The target is the TfoX N-terminal domain-containing protein from Microbacterium.

Target sequence: MAYDEELADRIRAYAPVSDDATEMKMFGGIAWMLRGHMYAGITRSSLMVPVGRDGMDEAIARGAKPMTMGSKTMAGFVTVDDPTDEQLAEWIGASVERVAQLPPKEKNPKRATA

Starting minibinder: SNEEWIKILKQLAKYLNIPEDSEKAKELAFMFMVVRGTTEDPEFEKILYNLVEEGISKEKVKEYAKKYPKYAEKLEELFEALEEKVKQ

Predicted complex (target, then binder):
Amino acid sequence: MAYDEELADRIRAYAPVSDDATEMKMFGGIAWMLRGHMYAGITRSSLMVPVGRDGMDEAIARGAKPMTMGSKTMAGFVTVDDPTDEQLAEWIGASVERVAQLPPKEKNPKRATA
Amino acid sequence: SNEEWIKILKQLAKYLNIPEDSEKAKELAFMFMVVRGTTEDPEFEKILYNLVEEGISKEKVKEYAKKYPKYAEKLEELFEALEEKVKQ
Repeated sequence: MAYDEELADRIRAYAPVSDDATEMKMFGGIAWMLRGHMYAGITRSSLMVPVGRDGMDEAIARGAKPMTMGSKTMAGFVTVDDPTDEQLAEWIGASVERVAQLPPKEKNPKRATA
Repeated sequence: SNEEWIKILKQLAKYLNIPEDSEKAKELAFMFMVVRGTTEDPEFEKILYNLVEEGISKEKVKEYAKKYPKYAEKLEELFEALEEKVKQ
């Protein structure tokens, strides 16, 4: 199983209600998107949250771990193992607020495709 | 989308010399899409889309690092991280 489907159902309870909010389900993982930006994801059984490079110290102080791949820290990402519902609400809410301040990734009308 | 994920999966499996149906290949294809989808630099995002369109290979990654020196370190770090994860 590529990701914890029960955790995914719990995350959905805190997803923003917006026409711009989508879910990208893949066999290798799942990500939640707002206006083209990821605000939450799951890899295996950990909640993954992009906090931005400047948000790393605060996130770690709040109990998250830096996300790693091999020996490399993925700058701007943290993970939360076994999150409580209160933690889900807090982490997802903060991430949505941060992402909502970013420019939308595809704001222009779609270009014609061949 | 799963179509884009499958495209990346096949390229990364070949790049890393691992089976396409492995759990590692599936996870790493997802992580590549996460990195590409969360970068706040639109130029780097476009570079990663173009790399996938041309085909991920050791030669192409070196070519891109030379073509885009501003992003050479980011490219190298990304592909080193993918390679290190395979060893786990």

Every structure and binding outcome here is computed rather than measured.

Q: What do W5→E + G37→L do to the starting binder?

A: The design ranks far higher and becomes the current lead. In helix 2, L37 keeps glycine's backbone hydrogen bond to target K105 and adds nonpolar packing against target M24, M26 and M33. In helix 1, E5 lies against target M26 and F27, as tryptophan did. Binder I8, L9 and A29 now meet target F27, while binder F30 loses target G28 and A31. Covering the methionines plausibly helps, but neither edit can be credited alone.

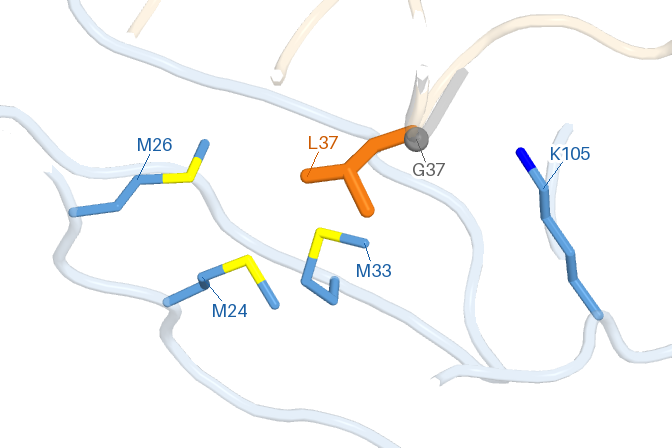
G37→L, with the old residue gray, the new one orange, and target M24, M26, M33 and K105 blue. Here and below, any dashes link polar atoms that lie close in one sampled model; the description keeps to bonds found in a majority of the models.

Q: How does E23→D + E27→Q fare in helix 2?

A: Predicted binding is essentially unchanged, so the current lead stays. The shorter D23 still hydrogen-bonds to the backbone of target M1. Neutral Q27 gives up both packing with M1 and a salt bridge to target R44, suggesting that neither is essential.

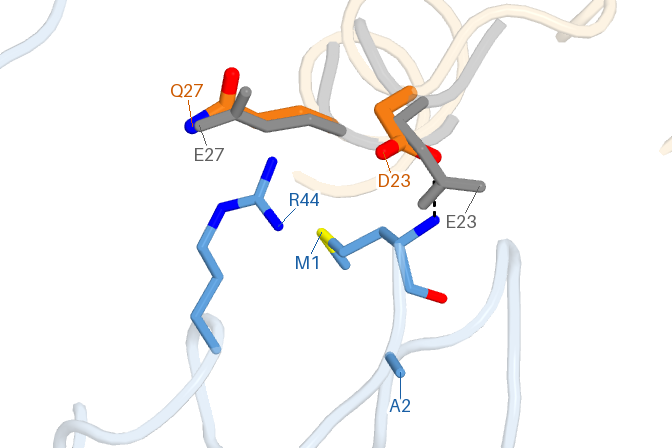
E23→D + E27→Q beside target M1, A2 and R44.

Q: What follows from E80→L in helix 5?

A: The design ranks about level and is set aside. Leucine cannot keep glutamate's salt bridge with target K72 and finds no lasting contact of its own, so that charge pair seems to contribute little.

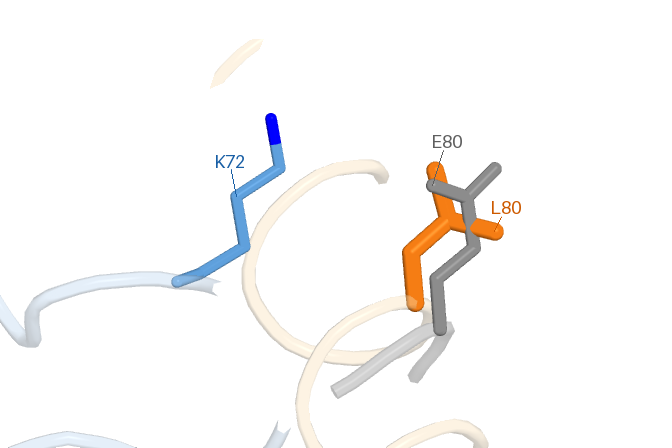
E80→L with target K72.

Q: What happens when F30→Y adds a hydroxyl in helix 2?

A: The modelled interface improves, and Y30 joins the current lead. The ring still sits against target M1, M26, F27, G29, I30 and M48, and now there is also a hydrogen bond to the backbone of target I30. The gain probably comes from satisfying a polar backbone group without sacrificing aromatic packing.

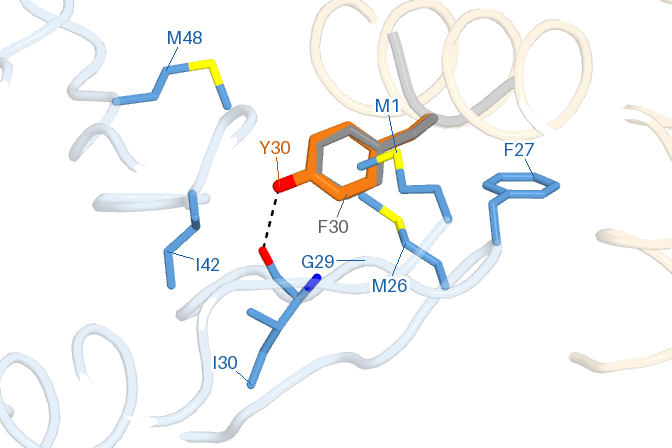
F30→Y among target M1, M26, F27, G29, I30, I42 and M48.

Q: What about A29→K + V34→L in the same helix?

A: Predicted binding is sharply reduced, and both edits are dropped. K29 keeps alanine's contact with target F27 and hydrogen-bonds to its backbone. L34 touches target M38 and M48 but loses valine's contact with F77. Binder I8 also leaves target F27, and binder E23 and E27 leave target M1. New contacts, from binder Y30 to target G28 and binder E53 to target K110, do not compensate. Larger side chains may disturb a close fit, though either edit could be responsible.

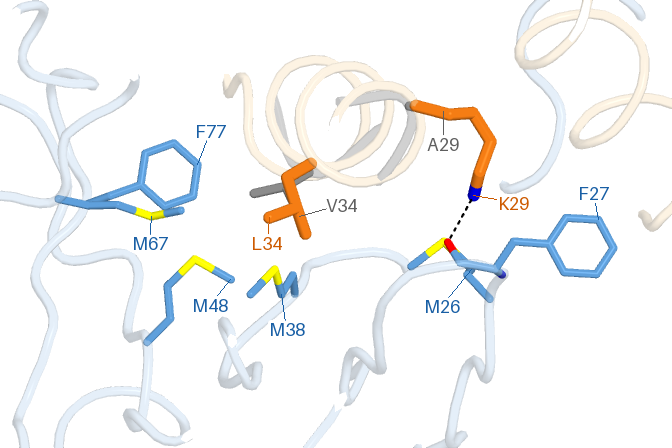
A29→K + V34→L with target M26, F27, M38, M48, M67 and F77.

Q: How does the charge reversal E23→R turn out?

A: By the model, it is about as likely to bind as the current lead, which stands. Arginine loses the hydrogen bond to the backbone of target M1 without replacing it, so that bond appears dispensable.

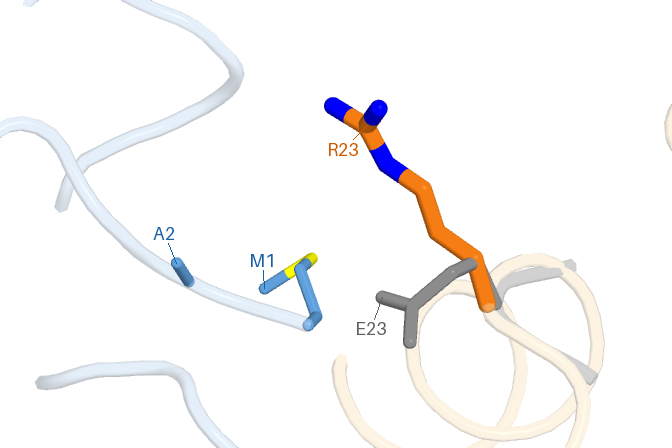
E23→R near target M1 and A2.

Q: What does E77→D do in helix 5?

A: The ranking hardly moves, and the edit is not kept. Glutamate only grazes target R53, whereas aspartate forms a salt bridge with target K72. Such pairs often yield little, since both charges must shed some water to meet.

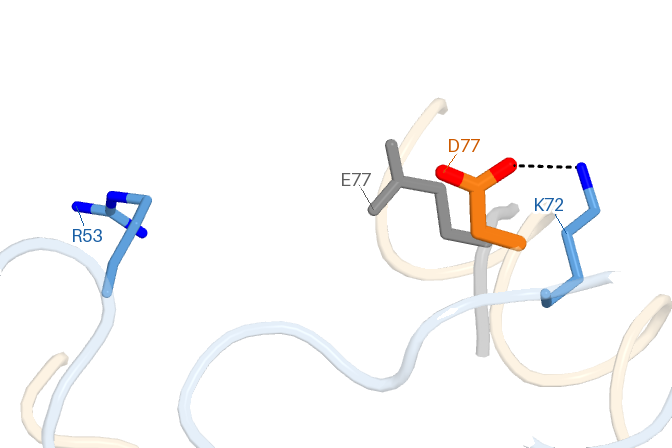
E77→D with target R53 and K72.

Q: What comes of E27→D in helix 2?

A: The modelled interface deteriorates, so E27 stays. Glutamate rests against target M1, while aspartate merely brushes target G28. Binder I8 and A29 lose target F27 and binder E23 loses its bond to M1, although binder I6 reaches F27 and binder Y30 reaches G28. Glutamine was tolerated here in an earlier pair despite also losing M1, so the shorter side chain and the surrounding shifts are likelier causes than that contact alone.

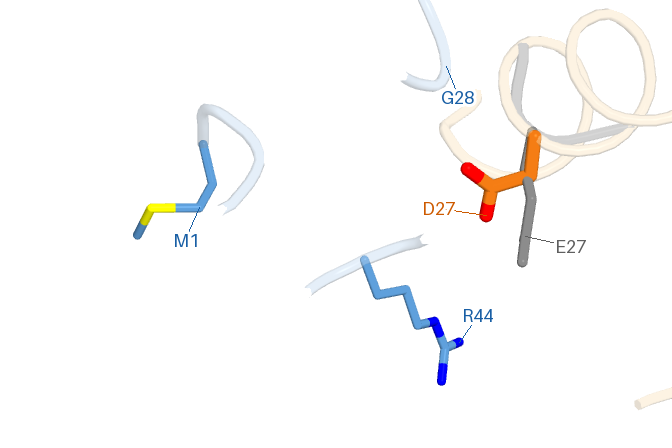
E27→D beside target M1, G28 and R44.

Q: How does E80→T compare with the current lead?

A: Predicted binding is about the same, and E80 remains. Threonine trades the salt bridge with target K72 for a marginal touch. As with leucine, this helix 5 position seems not to need its charge.

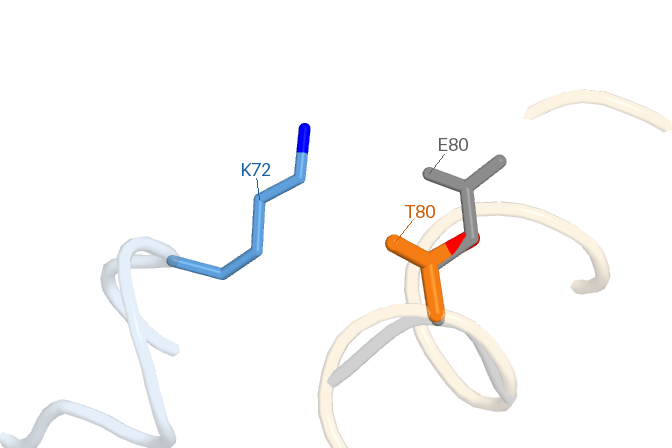
E80→T with target K72.

Q: What about Q88→Y at the binder's C-terminus?

A: The design ranks alongside the current lead and is not adopted. Glutamine lies against target G70, while tyrosine finds no stable partner, suggesting that this chain end matters little to the interface.

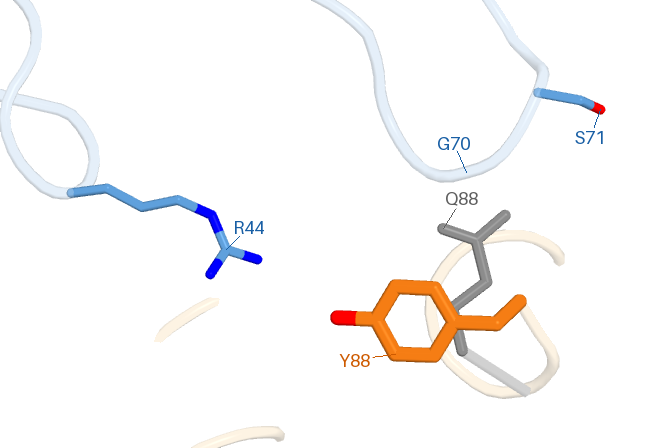
Q88→Y with target R44, G70 and S71.

Q: What is the effect of E45→W in helix 3?

A: Predicted binding holds steady, and the current lead keeps E45. Tryptophan loses the salt bridge to target K105 but still packs against K105 and P109, and it hydrogen-bonds to the backbone of target E106. Binder K46 gains target P109 and binder Y49 bonds to target N108, while binder L37 loses its backbone bond to K105. These gains and losses may cancel.

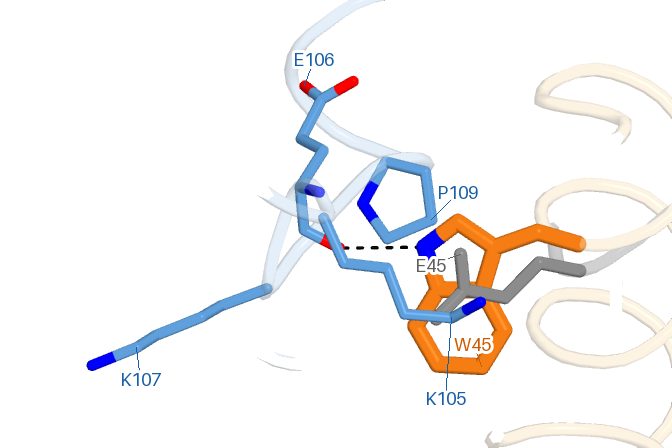
E45→W beside target K105, E106, K107 and P109.

Q: And K46→R, next along that helix?

A: The modelled interface is no better or worse, so the edit is left out. Lysine skims target P109, K110 and A112, whereas arginine settles against T113. The charge is preserved, and this contact near the target's end brings no evident benefit.

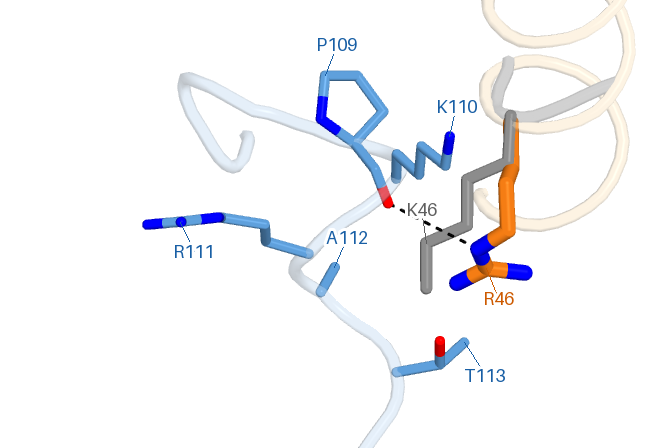
K46→R with target P109, K110, R111, A112 and T113.

Q: How does the loop edit Y68→Q fare?

A: It ranks about the same and is not carried forward. Neither side chain maintains contact with the target, which fits the lack of an effect.

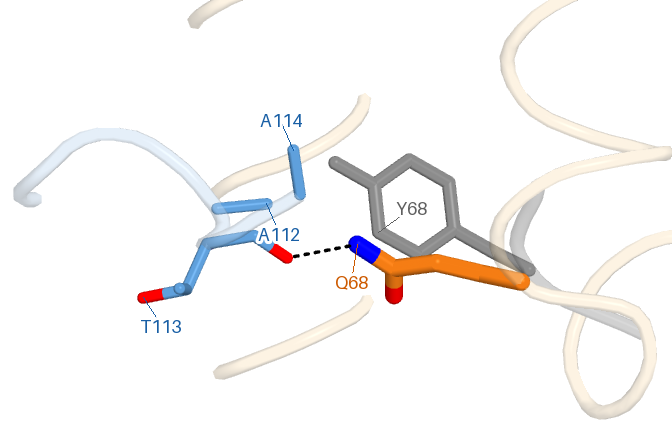
Y68→Q with target A112, T113 and A114.

Q: What does T39→I do in the loop after helix 2?

A: The design is more likely to bind, by the model, and becomes the current lead. Both residues hydrogen-bond to target K105 through their backbone, and binder E84 loses a bond to the backbone of target S71. These contacts do not explain the gain.

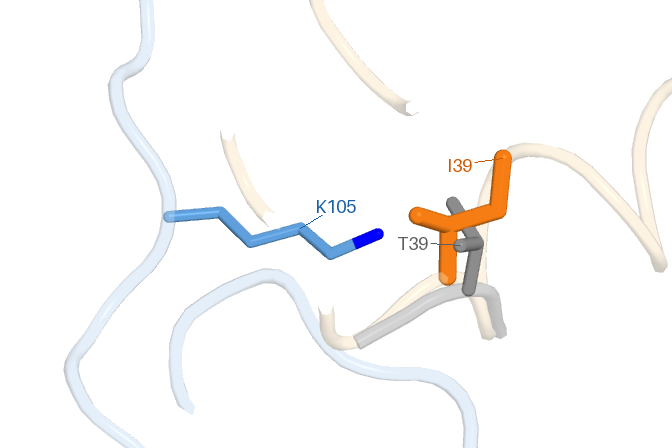
T39→I beside target K105.

Q: What happens with I56→V, in another binder loop?

A: Predicted binding is much the same, and I56 stays. Neither residue has a lasting target contact. Binder M33 loses its packing against target F27 at no apparent cost.

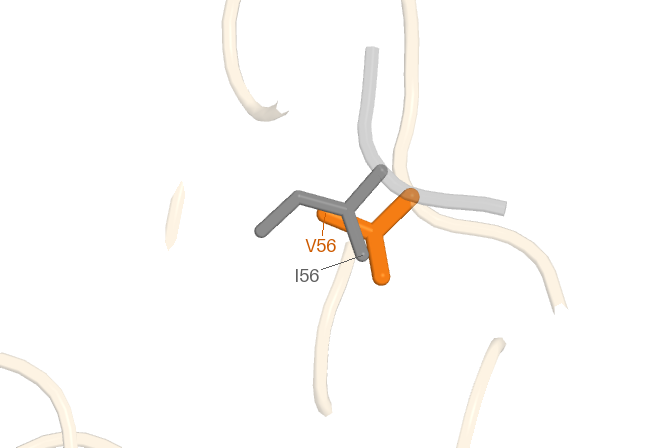
I56→V, with no target residue near enough to draw.

Q: How does E45→K turn out in helix 3?

A: The design ranks far lower and is discarded. The salt bridge to target K105 gives way to two positive charges close together. Binder R36 loses its backbone bond to K105, and binder I8 and Y30 lose target F27, though binder K26 gains F27 and binder E84 regains the backbone of target S71. Because tryptophan is tolerated here, repulsion is a likelier cause than the missing salt bridge alone.

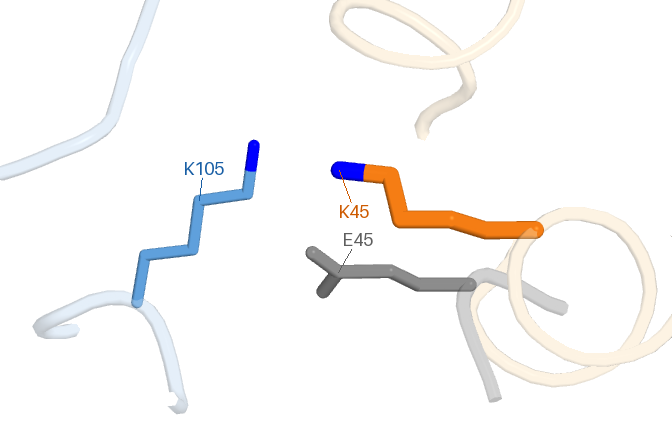
E45→K beside target K105.

Q: What does E23→I do in helix 2?

A: Predicted binding is effectively unchanged, and the current lead stands. Isoleucine only brushes target M1, where glutamate bonds to the backbone. Binder Y30 also loses a hydrogen bond to the backbone of target I42, and binder K46 loses target A112. Together with aspartate and arginine, this suggests a permissive position.

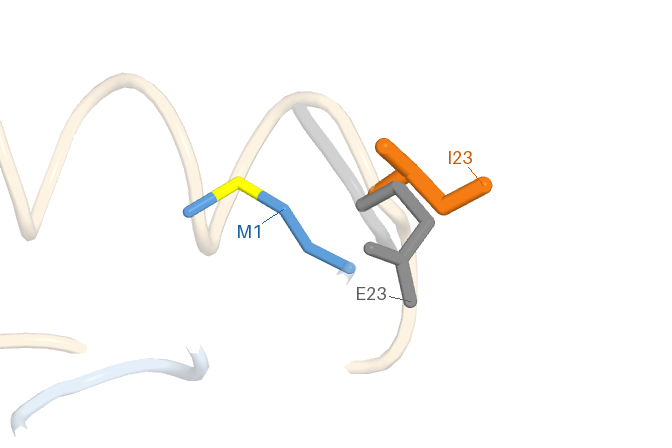
E23→I near target M1.

The best design overall carries W5→E + F30→Y + G37→L + T39→I. It ranks far higher than the start, and its interface is predicted with confidence.

Final sequence: SNEEEIKILKQLAKYLNIPEDSEKAKELAYMFMVVRLTIEDPEFEKILYNLVEEGISKEKVKEYAKKYPKYAEKLEELFEALEEKVKQ

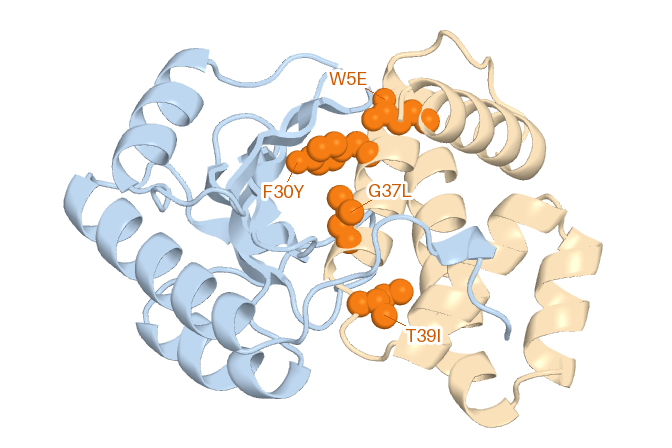
The final complex, with the target pale blue, the binder pale orange and the side chains that differ from the start as orange spheres.

The predictions favor a binder whose helix 2 lays nonpolar side chains against the target's methionine-rich surface. Position 30 suits tyrosine, which combines ring packing with hydrogen bonding to the target backbone. Leucine at 37 covers target M24, M26 and M33, although its benefit is seen only together with E5. Binder V34 and T38 meet target M38 and F77, while binder I8, L9 and A29 gather around target F27. The I8 contact disappears in every design that ranks lower, so it may be worth preserving. Isoleucine is preferred to threonine at 39, for reasons the contacts leave open.

Around this core, binder M31, A81 and L82 cover target M69, binder E40 pairs with target R98, and position 45 accepts glutamate or tryptophan beside target K105. The edits tried at binder positions 23, 46, 56, 68, 77, 80 and 88 make little predicted difference, even when a salt bridge comes or goes. The predictions argue against a positive charge at 45, shortening 27 to aspartate, and enlarging 29 and 34 together.